The target is a DUF6596 domain-containing protein from Actinomycetes.

Target sequence: ARVAAGADGELVPLEEQDRTRWDTGEITEGTRLLETALRRRQPGPYQVQAAIAACHATAARPADTDWAQIAGLYGELRKFVPSAVVELNRAVAVGMADGPLAGLALLDELDLAGYHLLPATRADFLRRLGRTAEAAEWYAKARDLAPTDAERAYLTRRISEVVSVPGEPVRRSGEPRSPEERP

Starting minibinder sequence: MSSSSSEEEWEEFFRRRPELYRRLARRMAELAAALLESDSEEEAEELAEELQEASEGIIRYFMGLPPKLR

Predicted structure:
């Protein structure tokens, strides 16, 4: 059986062909919004934000997302709005465009204590790198900060998934051994 | 009595992810269009905040997190 991500049910019914035309219309409108936002004489922060939104609207599928352009636009946005949230968004875009190590490097520079998306993002990049023990630790930090039971339950499941992946990390030295069985 | 209902929930969430992405992208396009046409600073600030919230939804999507719940 295929893995769930591979629901490559690529049969193309007539309905999907109509949906493809509809998606093309949305992509055309997204492209026009992007051009409008960037053609203003001196794009301000609102035009840069609109351009970022338009980049997502021009992506027909998640895999088509132009993260390199989005990263550049967040680079411009930070000049108007120097905030840790903008830096987090930029780190995500860089990590998606250039790879998880690049994203992690930017995340290490952020101070967003209390915002659970920061450790959650770090965990996801670590997971993508196969550093599963570290990912589990950061998912647990994200869970401690998560605002809802649904998010905490989800993060608990993510921890369980990454700790059961083959290629287990080496145990930390210095952990006490359990005293037990004495004949 | 064991059940795999949590596994069924994740499979359904996974199958609906393309629809979720498209809805997020459409919402962002609508907000962006309104923002570019705004002529009130108060409205522009509100729309920019909604765009920031929608961007968080995109991050959650790509990081494999559930959408923000009300």
């Amino acid at each position: 059986a295929r893995v769930a991500a591979g629901a490559d049910g690529e049969l193309v019914p007539l309905e999907e062909q109509d949906r493809t035309r509809w998606d093309t219309g949305e992509i055309t409108e997204g492209t026009r919004l992007l051009e409008t936002a960037l053609r203003r004489r001196q794009p301000g922060p609102y035009q840069v934000q609109a351009a970022i939104a338009a980049c997502h609207a021009t992506a027909a599928r998640p895999a088509d997302t132009d993260w390199a352009q989005i990263a550049g636009l967040y680079g411009e946005l930070r000049k108007f709005v120097p905030s840790a949230v903008v830096e987090l968004n930029r780190a995500v875009a860089v990590g998606m465009a250039d790879g998880p190590l690049a994203g992690l490097a930017l995340l290490d520079e952020l101070d967003l204590a209390g915002y659970h998306l920061l450790p959650a993002t770090r965990a996801d990049f670590l997971r993508r790198l196969g550093r599963t023990a570290e990912a589990a630790e950061w998912y647990a930090k994200a869970r401690d900060l998560a605002p809802t039971d649904a998010e905490r339950a989800y993060l608990t499941r993510r921890i369980s998934e990454v700790v059961s992946v083959p290629g287990e990390p080496v145990r930390r030295s210095g952990e006490p051994r359990s005293p037990e069985e004495r004949p | 009595m064991s059940s795999s209902s949590s596994e069924e929930e994740w499979e359904e969430f996974f199958r609906r992810r393309p629809e979720l992405y498209r809805r997020l992208a459409r919402r962002m396009a609508e907000l962006a269009a309104a923002l570019l046409e705004s002529d009130s600073e108060e409205e522009a600030e509100e729309l920019a905040e909604e765009l920031q919230e929608a961007s968080e939804g995109i991050i959650r999507y790509f990081m494999g997190l559930p959408p923000k719940l009300r």

All structures and outcomes described here come from computation, and none from measurement.

The first round makes the substitution R60M in the binder's second helix. Predicted affinity for the target improves. R60 forms a hydrogen bond with target H116 and a salt bridge with target E151, while resting against target L117. Methionine gives up both polar interactions but lies against L117 and E151, and binder P66 gains contact with target A150. A flexible, nonpolar side chain may suit this site because it covers the leucine without bringing a charge that must shed water. R60M enters the parent sequence, the best design so far and the basis for the next round.

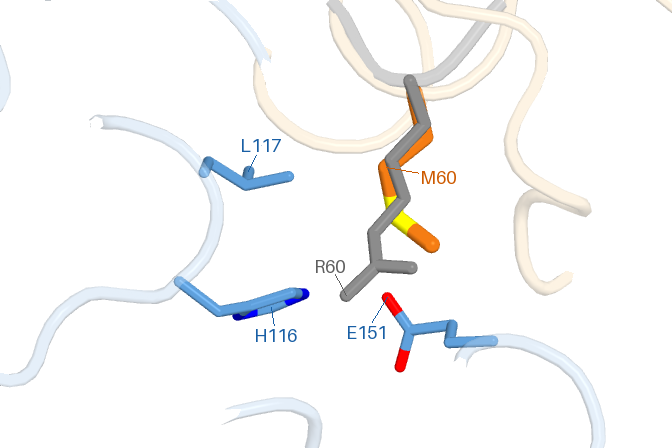
R60M beside target H116, L117 and E151, with the old side chain in gray, the new one in orange and target residues in blue. In every panel, a dashed line is a polar contact in that particular model; the text follows the consensus of the predictions, so the two can differ.

In the variant combining F14Y and Y61D, the modelled interaction with the target is greatly weakened. F14, in the first helix, has no consistent target contact, and tyrosine there only grazes target Y154, R157, R158 and E161. In the second helix, aspartate loses the contact that Y61 makes with target P62. Neighboring binder F62 also shifts from target P62 and W67 toward V92, F125 and R128. Replacing an aromatic ring with a small charged group plausibly unsettles this hydrophobic cluster, although the two substitutions cannot be judged separately. Both are discarded.

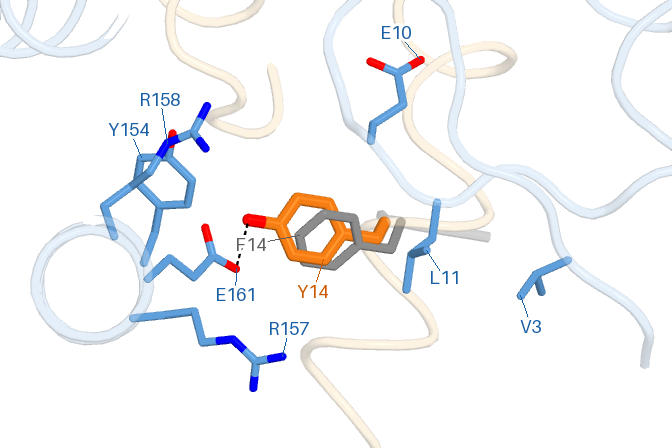
F14Y with nearby target residues, including Y154, R157, R158 and E161.

There is reason to expect that E45V together with L65F makes binding weaker. Position 45, in the second helix, only brushes target Y46 with either side chain. L65, in the loop after that helix, touches target Y154 and L155, and phenylalanine extends this to L117, A120 and E151. However, binder E56 loses target L117, and binder P66 loses target A150 and E151. The larger ring may crowd out its neighbors, though E45V could also contribute. The parent sequence stands.

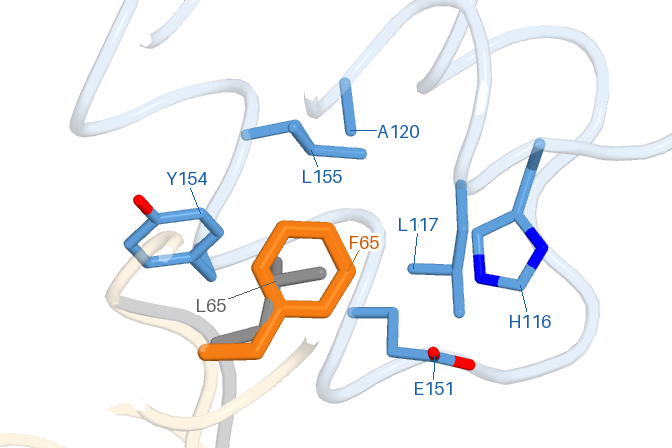
L65F among target L117, A120, E151, Y154 and L155.

The next variant, carrying Y21R and R26E in the first helix, is judged equivalent to the parent sequence in predicted binding. Arginine at 21 retains the tyrosine's contacts with target R61 and P62, and exchanges hydrogen bonds to target H56 and T65 for bonds to the backbone of target A59 and A60. At binder position 26, a salt bridge with target E26 becomes a pairing of like charges. That repulsion may be mild in water, or may be offset by Y21R. Neither is kept.

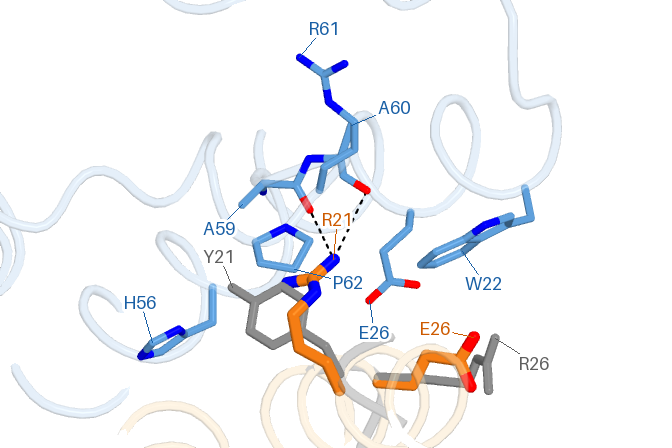
Y21R and R26E with target residues including E26, H56, A59, A60, R61 and P62.

With E41K, in the second helix, predicted affinity is maintained. The glutamate just reaches target Y46, and the lysine finds no lasting partner. Elsewhere, binder R22 gains a salt bridge with target D23, while binder G64 and L65 lose contact with target Y154. Position 41 appears too peripheral for its charge to matter, and E41 stays.

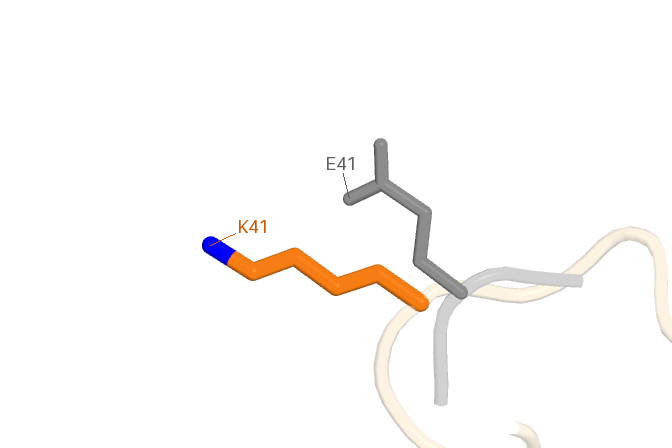
E41K, with no target residue close enough to be drawn.

In the A44D variant, the computed interaction is preserved. Alanine and aspartate both sit against target Y46 from the second helix. Nearby contacts rearrange, with binder L36 moving from target A37 to Y46 and binder A48 losing Y46. The carboxylate can presumably remain in water at this edge of the interface. The substitution is not adopted.

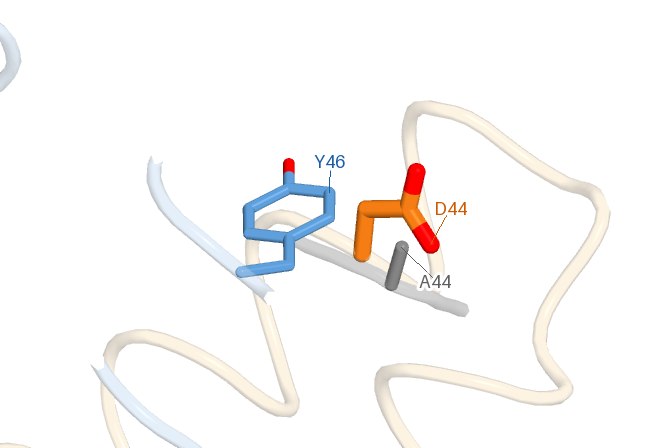
A44D next to target Y46.

The pair A48S and Q52L, both in the second helix, is expected to make binding stronger. Serine keeps the alanine's contact with target Y46 and its backbone hydrogen bond to target Q49, and adds a side-chain hydrogen bond to Q49. Q52 rests on target V85, whereas leucine lightly touches a broader, partly nonpolar patch of target Q49, V81, S83, V85 and V86. Binder E56 also gains contact with V85. The added hydrogen bond, the more hydrophobic side chain or both could account for the gain. Both join R60M in the parent sequence.

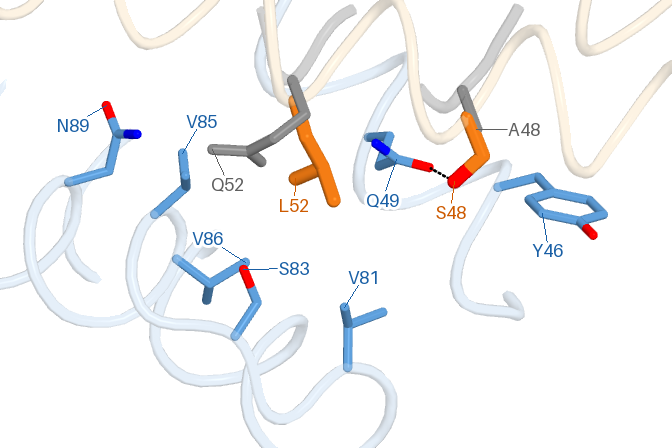
A48S and Q52L with target residues including Y46, Q49, V81, S83, V85 and V86.

Compared with this updated parent sequence, the W10Y variant is judged equivalent in predicted binding. W10, early in the first helix, leans on target Y154. Tyrosine keeps that contact, reaches target R157, and forms hydrogen bonds with target Y154, R157 and E161. Such bonds may merely replace bonds to water, so either aromatic ring seems adequate. W10 is retained.

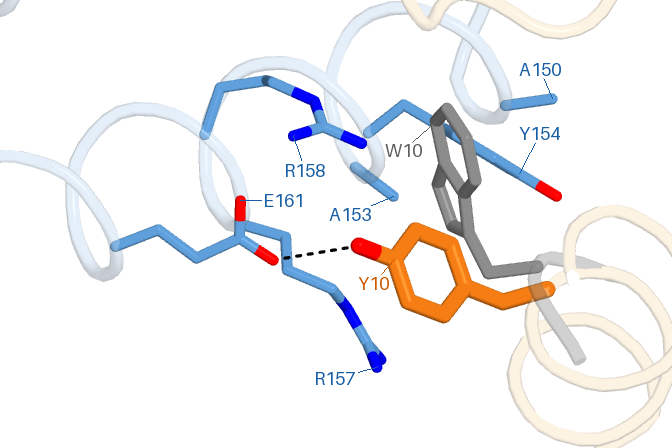
W10Y near target Y154, R157 and E161.

When W10Y is combined with F62H, predicted affinity worsens. Y10 again meets target Y154 and R157. Near the end of the second helix, histidine keeps the phenylalanine's contacts with target P62 and W67 and its backbone hydrogen bond to target R128, but loses target M96. Binder Y21 also trades its hydrogen bonds to target H56 and T65 for bonds to the target backbone. Since W10Y alone is neutral, F62H is the likely cause: a smaller, polar ring is probably a poor match for this hydrophobic pocket. The pair is dropped.

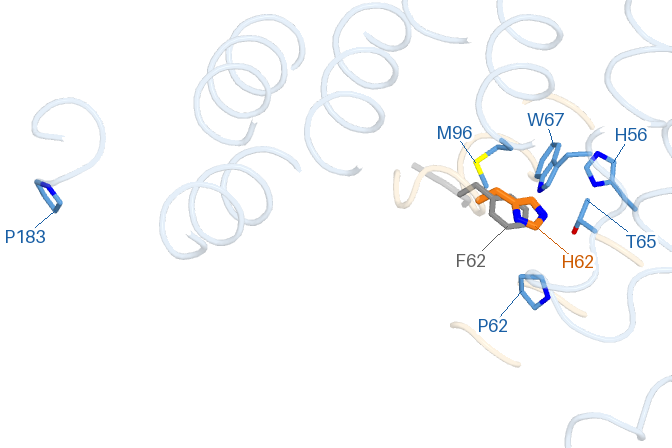
F62H with target residues including P62, W67 and M96.

In the E56Q variant, the modelled interaction is preserved. E56, in the second helix, lies against target V85, Y115 and L117 and forms a hydrogen bond with Y115. Glutamine keeps the V85 contact and the hydrogen bond, which an amide can supply as well as a carboxylate. The negative charge thus appears dispensable, but the parent sequence is unchanged.

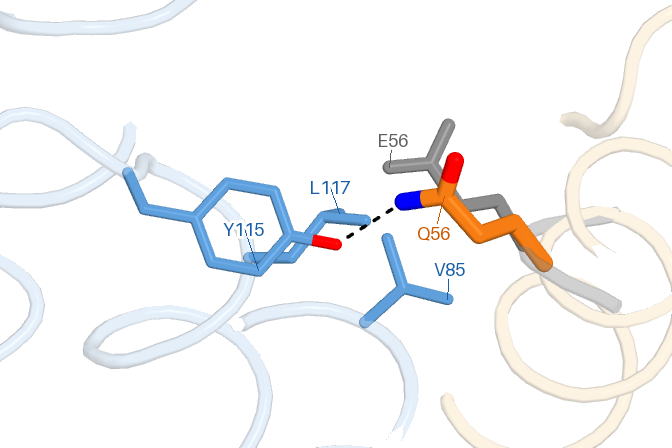
E56Q beside target V85, Y115 and L117.

Together, W10Y and E56Q are expected to make binding neither stronger nor weaker. Y10 contacts only target Y154, as tryptophan does, and Q56 keeps only target V85. The hydrogen bonds that each forms as a single substitution are absent here, suggesting that they contribute little. Neither is carried forward.

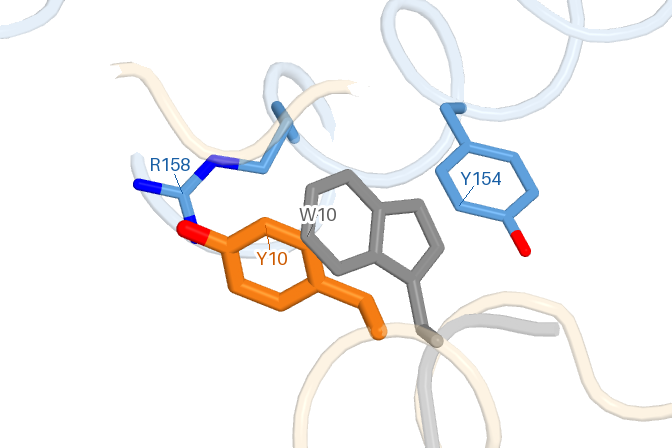
W10Y near target Y154 and R158, with the old binder overlaid on the new pose.

For L51M, in the second helix, predicted binding is judged the same as that of the parent sequence. Both side chains lie against target Q49, although binder M28 loses its contact with target H56. These nonpolar residues are similar in size and appear interchangeable here. L51 stays.

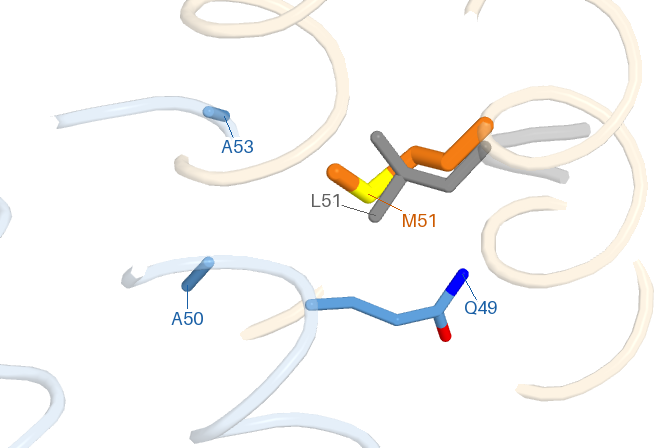
L51M beside target Q49, A50 and A53.

With F14L and S55E, predicted affinity falls. Neither residue at position 14 holds a contact with the target. In the second helix, S55 forms a hydrogen bond with target N89, whereas the longer glutamate bonds to target Y74 instead. Binder E56 loses target V85, I59 loses target L88, and F62 loses its backbone bond to target R128. A larger, charged residue may disturb the seating of this helix, but F14L could also act through the binder's own fold. Both are set aside.

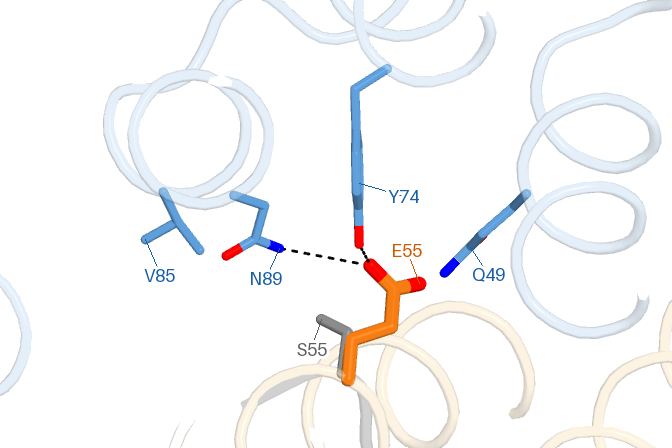
S55E among target Q49, Y74, V85 and N89.

In the variant with A29R and I58V, the computed interaction is preserved. A29, in the first helix, makes only faint contacts, while arginine stretches along target E26, E29, L33 and A57 and forms a salt bridge with E26. Binder R22, however, loses its own bridge to that glutamate, along with its contact with target W22. In the second helix, I58 presses against target H56, which the shorter valine scarcely reaches. Gains and losses may cancel, and neither substitution is kept.

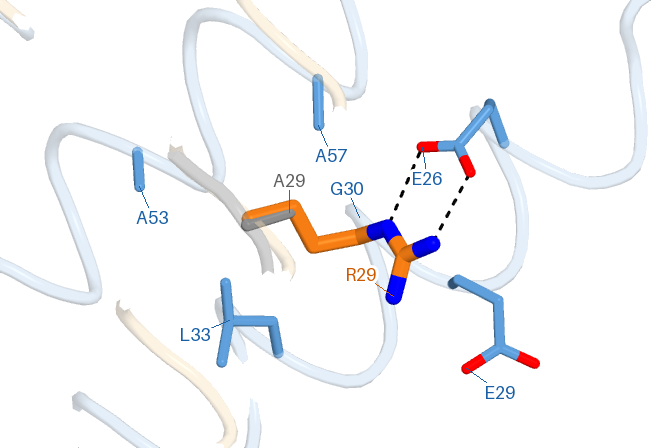
A29R with target residues including E26, E29, L33 and A57.

R26K is expected to leave binding strength unchanged. Lysine retains the positive charge but only skims target E26, so the arginine's salt bridge is lost. As in the earlier round containing R26E, this bridge appears to matter little. The binder keeps R26.

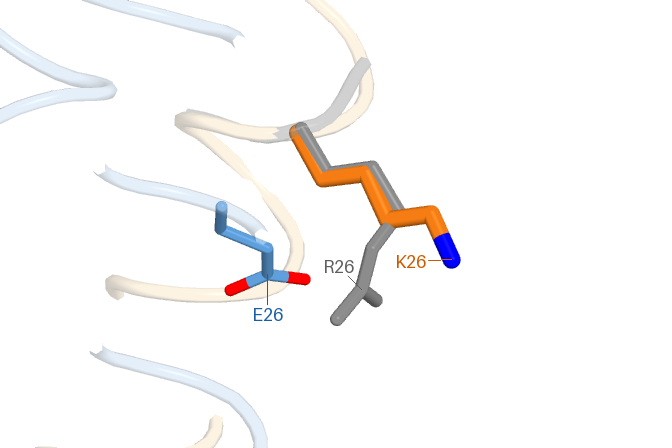
R26K near target E26.

The S6G variant is judged to match the parent sequence in predicted binding. S6, at the start of the first helix, has only a glancing contact with target A153, and glycine loses it. Added flexibility so near the terminus probably has little reach into the interface. S6 remains.

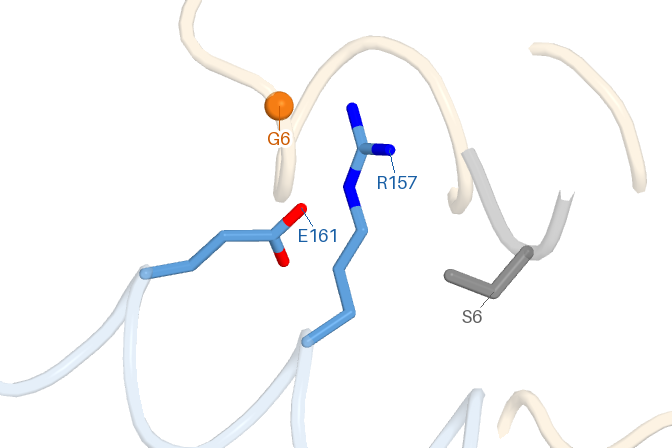
S6G near target R157 and E161, with the old binder overlaid on the new pose.

E41K is now made in the parent sequence containing S48 and L52, and predicted affinity is maintained. Once again, lysine loses the glutamate's marginal contact with target Y46. Binder R22 also loses target W22 and E26, suggesting that those contacts are expendable. The substitution is not retained.

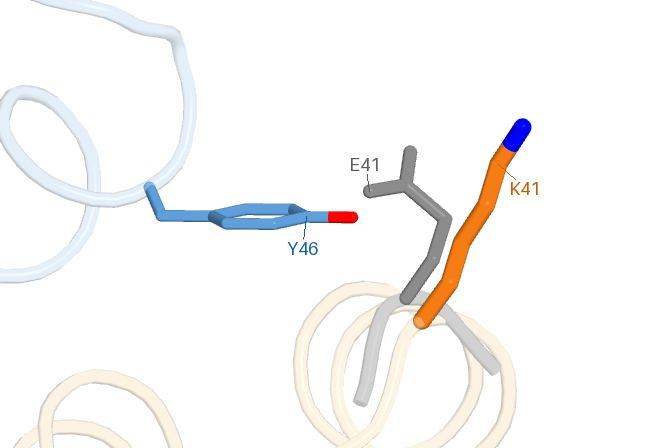
E41K near target Y46.

In the variant combining E56Q and I59V, the modelled interaction is preserved. Q56 keeps target V85 and the hydrogen bond to target Y115. I59, in the second helix, contacts target L88, N89 and V92, whereas valine reaches only V92. Since E56Q alone is neutral, the smaller branched side chain seems to be tolerated. The parent sequence stands.

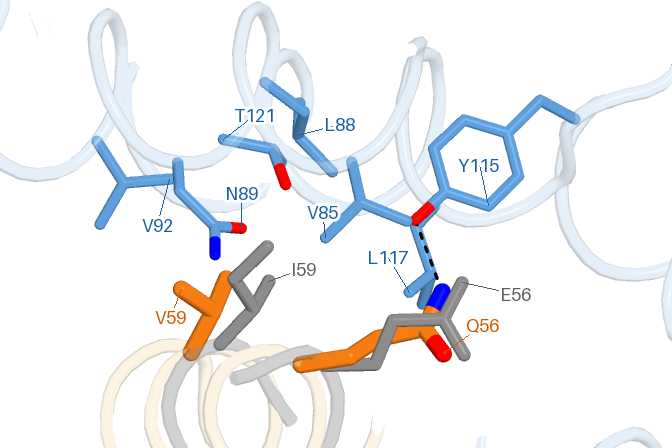
E56Q and I59V with target residues including V85, L88, N89, V92, Y115 and L117.

The best design overall carries A48S, Q52L and R60M. It is predicted to bind far better than the starting design, with a confidently modelled interface.

Final sequence: MSSSSSEEEWEEFFRRRPELYRRLARRMAELAAALLESDSEEEAEELSEELLEASEGIIMYFMGLPPKLR

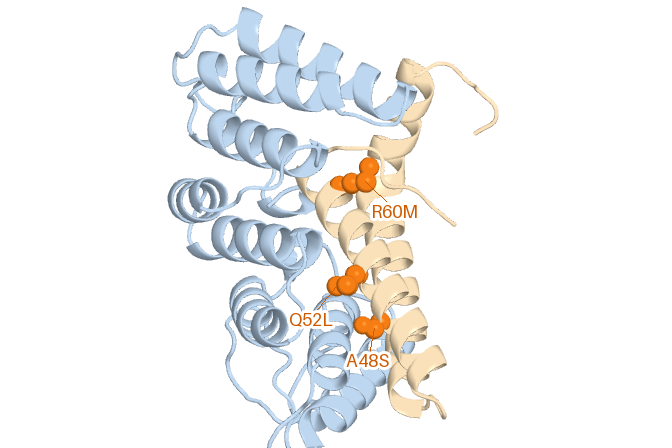
The final complex, with the target in pale blue, the binder in pale orange and the side chains that differ from the start as orange spheres.

For this target, the predictions favor a largely nonpolar binding face with a few small polar residues. The clearest preferences lie in the binder's second helix: methionine over arginine at 60, beside target L117, and phenylalanine over histidine at 62, against target P62, W67 and M96. Serine at 48, bonded to target Q49, and leucine at 52, near target V85, are favored as a pair. In the first helix, M28, A32, L35 and L36 cover the target surface from Y46 to H56, though they are never varied.

Results from paired substitutions suggest, less firmly, keeping an aromatic residue at binder position 61, a small hydrogen-bonding residue at 55, leucine at 65 and phenylalanine at 14. Similar side chains are tolerated at 10, 51, 56 and 59, and charge changes at 26, 41 and 44 bring no predicted benefit. The changes to avoid are those that place polar or charged groups in the aromatic cluster at 61 and 62, or add bulk at 55 or 65, where new contacts come with losses at neighboring residues.